The surface this nanobody covers is a face of beta strands and their neighboring loops on a DUF4258 domain-containing protein from Devosia. Every structure and outcome here reflects how a prediction model sees the interface, and none comes from an experiment.

Target sequence: MPQFRVIDLRSQMVEPEYLVDARSPEDAAQQSLGEKGIRGGQNRARLLCRVYWIDSEGATNMVRLYRPLWGASS

Starting nanobody: QVQLVESGGGLVQPGGSLRLSCAASGFTFSKALMNWVRQPPGKGLEWVSGINYNGIESTYADSVEGRFTIIRDNDKKMVYLQMTSLKTEDTAVYYCAREDWDRPLFTSDLAAVEGQGTQVTVSS

Predicted starting complex, target first:
């Protein structure tokens, strides 16, 4: 399984990081933060985390994951 | 040593356009994520836009979505920010910034910008 670095962006004061092995960036966020985010969000207030990995060509990739709009209250 | 040199800033009127350039050296540019961040007068750094190593996936802050375009050229080791429909609130010093696995871009890590920046002033 690939290794992911998850940067928790839920707090404005600290940005904890986690190293986890997972099948996907979304699974890495679920494992480390307990919340499975979605890609393609635009609302900064729903920004959950950044997730980094190194692909098979050695390049660094990153995605931002957001809470779903309908799930914002949980 | 890592160098990031921003240029292309200037004074423009609201509704105007500018294209910023960033020349990069001292790291494996084609394997790094590149970003634009800005510092408005009297405020902290704010992230503007980012682009993945291959130039296909780009992201934008809500305040600039639809007006700014980030572009990279891996052969020339350049990053650009095409800005259109400029507003007075876009006034800031603009910096390019790199990320990789060992160097994530933290919002609290304002000292991590490596260039001198380029001033953009939007005023009537």
């Amino acid at each position: 399984m690939p290794q992911f670095r998850v940067i928790d962006l839920r707090s404005q004061m600290v940005e904890p990081e986690y190293l986890v092995d997972a099948r996907s960036p979304e699974d890495a966020a679920q494992q480390s933060l307990g919340e499975k985010g979605i890609r393609g969000g635009q609302n900064r207030a729903r920004l959950l985390c950044r997730v980094y990995w190194i692909d098979s060509e050695g390049a660094t990739n990153m995605v931002r994951l957001y809470r779903p709009l309908w799930g914002a209250s949980s | 040593q890592v160098q990031l040199v921003e240029s292309g800033g200037g004074l423009v009127q609201p509704g105007g356009s500018l294209r910023l350039s960033c020349a990069a050296s001292g790291f494996t540019f084609s394997k790094a994520l590149m970003n634009w961040v800005r510092q408005p007068p009297g405020k902290g750094l704010e992230w503007v836009s980012g682009i993945n190593y291959n130039g296909i996936e780009s992201t934008y802050a809500d305040s600039v979505e639809g007006r700014f375009t980030i572009i990279r050229d891996n052969d020339k080791k350049m990053v650009y920010l095409q800005m259109t429909s400029l507003k007075t609130e876009d006034t800031a010093v603009y910096y390019c910034a790199r990320e990789d696995w060992d160097r994530p871009l933290f919002t609290s890590d304002l000292a991590a910008v490596e260039g001198q920046g380029t001033q953009v002033t939007v005023s009537s």

Residues are numbered sequentially along each chain, not by an antibody scheme. Each round makes substitutions in the running best binder, initially the starting nanobody, and is compared with it.

What happens with K to L at position 31 and Y to L at position 53? Binder K31 rests against target A59 and shares a backbone hydrogen bond with T60, while binder Y53 hydrogen-bonds to target D55 and touches A59 and N61. The variant ranks lower and is dropped. The model cannot place it reliably; this edge may prefer polar groups, but neither substitution can be blamed alone.

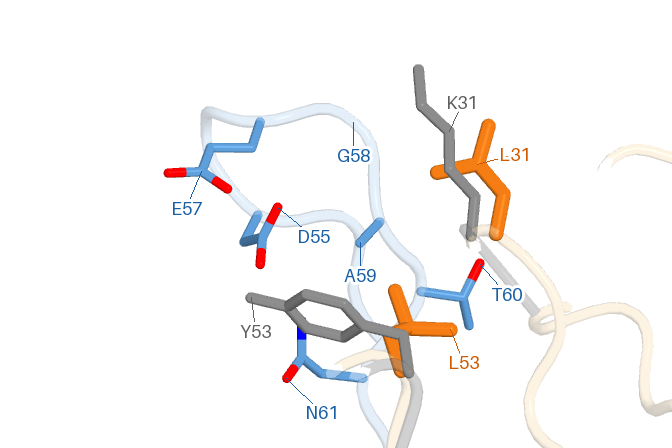
K to L at position 31 and Y to L at position 53 are overlaid on the earlier pose, with old side chains gray, new ones orange and target residues, including D55, A59 and T60, blue. In every panel, a dashed line is a polar contact in that particular model; the description keeps to bonds found in a majority of the models.

How does T to Y at position 107 fare? The threonine hydrogen-bonds to target E15 through both backbone and side chain. The ranking is about level, so the running best stays. Tyrosine hydrogen-bonds to target R64 instead, perhaps an even trade.

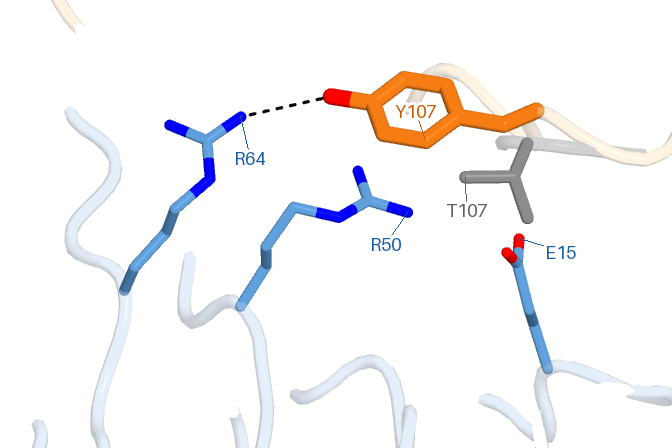
T to Y at position 107 appears beside target E15, R50 and R64.

What about P to A at position 104 with F to S at position 106? The proline lies against target R5 and Y52, the phenylalanine against I7 and E15. By the model, this pair is less likely to bind, and it is discarded. No dependable pose emerges, though smaller side chains could lose packing, and removing proline could loosen the loop.

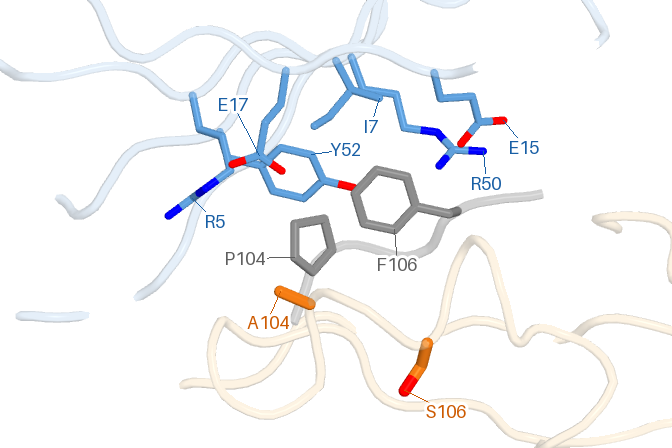
P to A at position 104 and F to S at position 106 are overlaid on the earlier pose near target R5, I7 and Y52.

What follows from Y to I at position 53 and F to Y at position 106? Binder Y53 meets target D55, A59 and N61, and binder F106 meets target I7 and E15. The ranking hardly moves, and neither substitution is kept. Isoleucine only grazes target A59 and T60, while the new tyrosine preserves the packing and adds a hydrogen bond to target E17. Binder D62 gains contact with target N43, and binder K31 loses its backbone bond to target T60. Gains and losses may cancel.

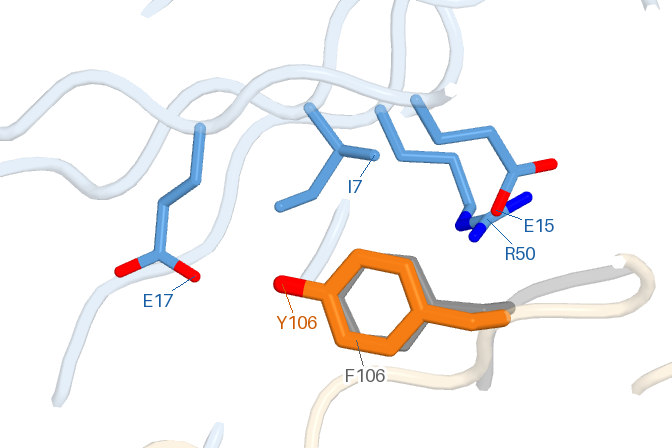
F to Y at position 106 is shown with target I7, E15 and E17.

How does the model judge T to G at position 59 with W to D at position 101? The threonine hydrogen-bonds to target R64. The tryptophan sits among target Q3, F4, R5, L19, Y52, W53 and I54, its backbone bonding to R5 and T60. The pair ranks lower and is set aside. Its placement is uncertain; trading a broad ring for a small acid plausibly costs packing, although the glycine may also contribute.

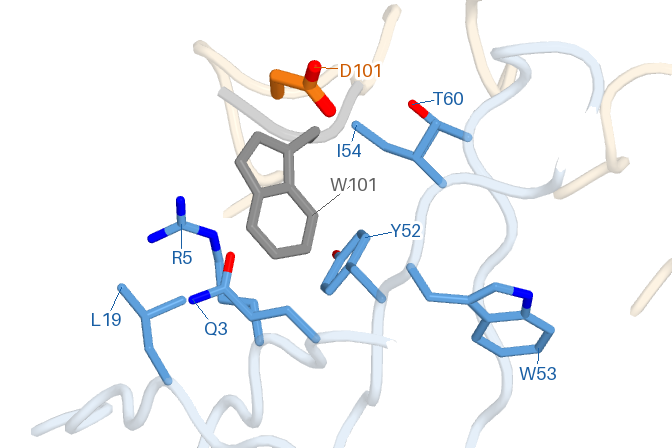
W to D at position 101 is overlaid on the earlier pose near target R5, L19 and Y52.

What does K to I at position 31 do alone? The lysine touches target A59 and pairs backbones with T60. Predicted binding becomes less likely, so lysine stays. There is no reliable pose to explain why, but both hydrophobic replacements so far appear in lower-ranked designs, suggesting that a flexible, polar side chain suits this spot.

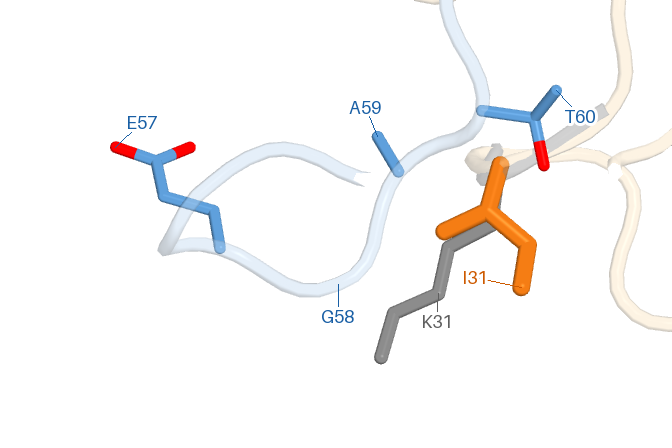
K to I at position 31 is overlaid on the earlier pose beside target E57, A59 and T60.

What comes of T to E at position 107 with S to Y at position 108? The threonine hydrogen-bonds to target E15, which the serine only brushes. This design ranks higher and becomes the running best. Glutamate forms salt bridges with target R44, R50 and R64 and touches L9. Tyrosine lies against target L9, Q12 and E15, and both new residues bond to E15 through their backbones. An acid probably complements the arginine cluster while the ring covers more surface, but their contributions are not separated.

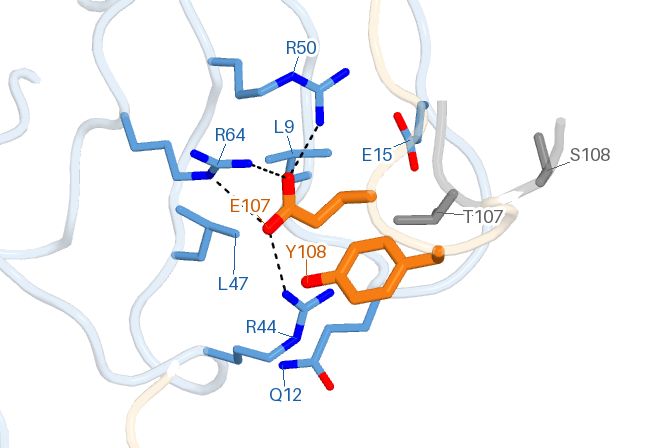
T to E at position 107 and S to Y at position 108 appear with target L9, E15, R44, R50 and R64.

Where do W to L at position 101 and Y to N at position 108 lead? The tryptophan occupies the patch around target R5, L19 and Y52, and the tyrosine covers target L9, Q12 and E15. The result ranks far lower and is not kept. The model finds no convincing arrangement, possibly because both rings' packing is lost at once.

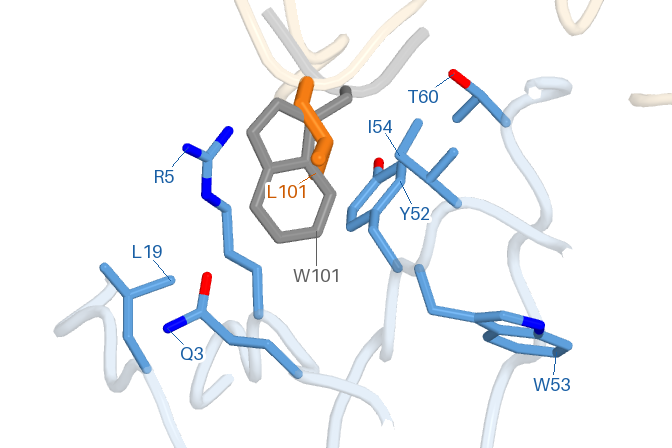
W to L at position 101 is shown among target R5, L19, Y52 and I54.

And W to D at position 101 by itself? Here the tryptophan spans target residues 3 to 5 and 52 to 54, plus L19. The model rates this variant far less likely to bind, and tryptophan stays. The pose is unresolved, but aspartate is presumably too small for the patch, and its charge costly to bury.

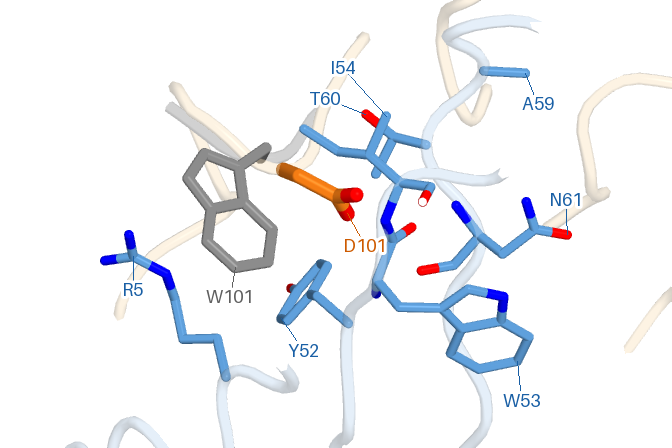
W to D at position 101 is overlaid on the earlier pose beside target R5, Y52 and T60.

What is the effect of E to D at position 107? The glutamate reaches target R44, R50 and R64, as well as L9 and E15. Aspartate ranks lower, so glutamate remains. The shorter acid keeps salt bridges to target R50 and R64 but loses the other contacts, and binder Y108 leaves target L9. With charge unchanged, reach seems to matter.

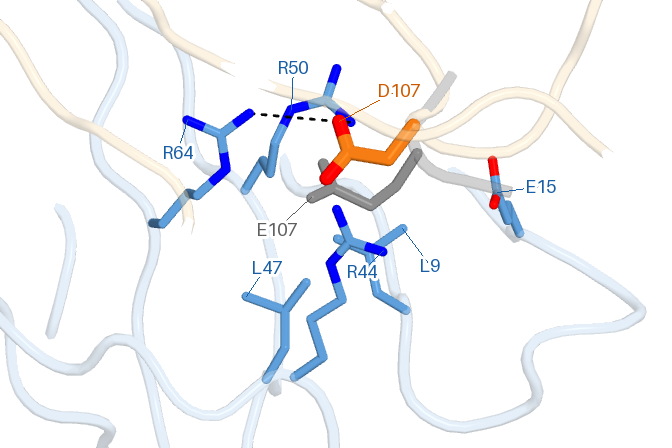
E to D at position 107 appears with target R44, R50 and R64.

How does W to H at position 101 compare? The tryptophan presses on the strands carrying target R5 and Y52. Histidine ranks far lower and is rejected. No trustworthy pose is available, but the result suggests that a small, polar aromatic ring is not enough.

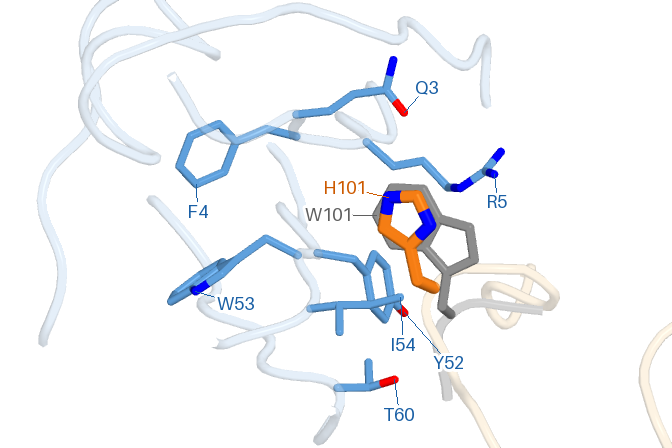
W to H at position 101 is shown with target F4, R5, Y52 and I54.

What if W to L at position 101 is made alone? The tryptophan's neighbors include hydrophobic target L19 and I54. Binding is far less likely, by the model, and the running best is unchanged. Although leucine's contacts cannot be read reliably, hydrophobicity without a flat ring appears insufficient.

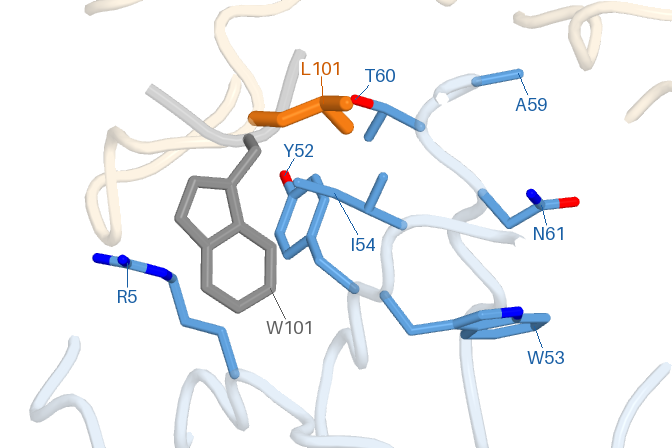
W to L at position 101 is overlaid on the earlier pose near target R5, Y52 and I54.

How do P to F at position 104 and Y to W at position 108 turn out? The proline touches target Y52, and the tyrosine touches target L9, Q12 and E15. Together they rank lower, and neither is carried forward. The model settles on no clear pose. Extra bulk or an altered loop shape could be responsible.

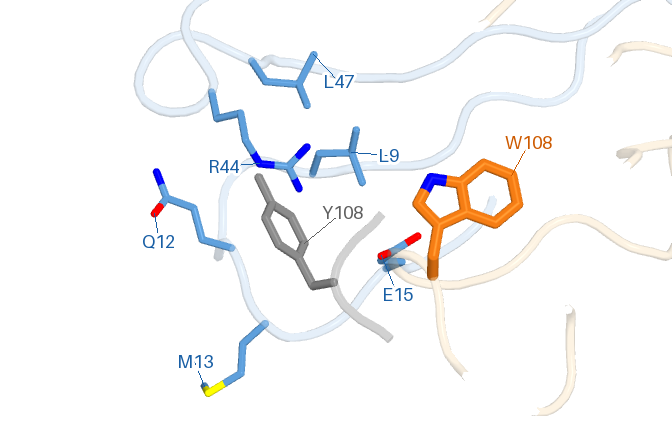
Y to W at position 108 is overlaid on the earlier pose beside target L9, Q12 and E15.

What results from W to F at position 101 with D to N at position 102? The tryptophan fills the patch around target R5 and Y52, while the aspartate has no consistent target contact. The pair ranks higher, giving a new running best. Phenylalanine touches the same target residues as tryptophan, with backbone bonds to R5 and T60, and asparagine just brushes R5. Binder E107 loses its backbone bond to target E15, and binder Y108 loses contact with target L9 and Q12. A flat, hydrophobic ring seems to be what position 101 needs, though either substitution could account for the gain.

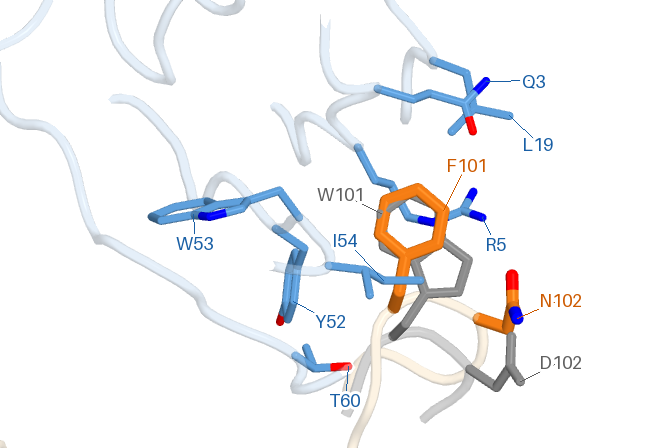
W to F at position 101 and D to N at position 102 appear with target R5, L19 and Y52.

What does a round with Y to K at position 53 and F to I at position 101 bring? The tyrosine contacts target D55, A59 and N61, and the phenylalanine lies among target R5, L19, Y52 and their neighbors. This variant ranks far lower and is dropped. It has no credible pose. Losing the ring at 101 fits the leucine result, but the lysine may share responsibility.

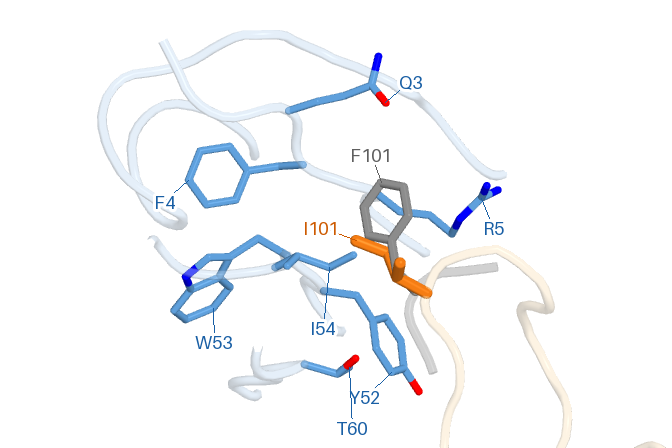
F to I at position 101 is shown beside target R5, Y52 and I54.

What happens with E to N at position 57? This binder glutamate makes no lasting contact with the target. The model finds the variant more likely to bind, and it becomes the running best. Asparagine makes no lasting contact either, yet binder W47 now touches target R44, binder T59 rests against target R64, and binder E107 regains its backbone bond to target E15. The effect may be indirect; contacts at position 57 do not explain it.

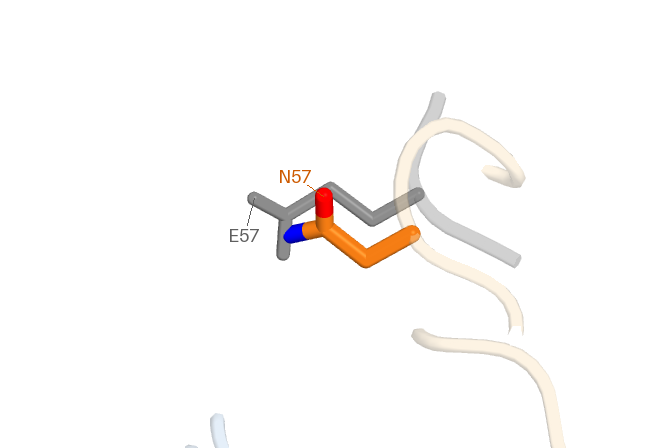
E to N at binder position 57 is shown, with no target residue close enough to draw.

The overall best carries E to N at position 57, W to F at 101, D to N at 102, T to E at 107 and S to Y at 108. It ranks far higher than the start, and its interface is predicted with moderate confidence.

Final nanobody: QVQLVESGGGLVQPGGSLRLSCAASGFTFSKALMNWVRQPPGKGLEWVSGINYNGINSTYADSVEGRFTIIRDNDKKMVYLQMTSLKTEDTAVYYCAREDFNRPLFEYDLAAVEGQGTQVTVSS

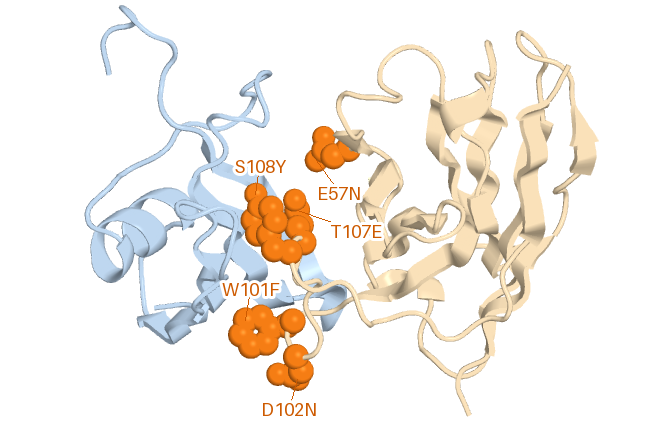
The whole final complex shows the target in pale blue and the binder in pale orange, with substituted side chains as orange spheres.

For this target, the predictions favor a flat, hydrophobic ring at binder position 101, phenylalanine or tryptophan, against the strands bearing target R5 and Y52. They favor glutamate at 107, long enough to reach target R44, R50 and R64, alongside tyrosine at 108 by target Q12, M13 and E15. Binder K31 is worth keeping, as are P104 and an aromatic residue at 106, although those two were only changed in paired substitutions. Neutral asparagine is preferred to glutamate at binder position 57. Binder L33, W47 and E99 also contact the target but remain untested. The predictions argue against shortening the acid at 107, against isoleucine at 31 and, most strongly, against an aliphatic, acidic or small polar side chain at 101.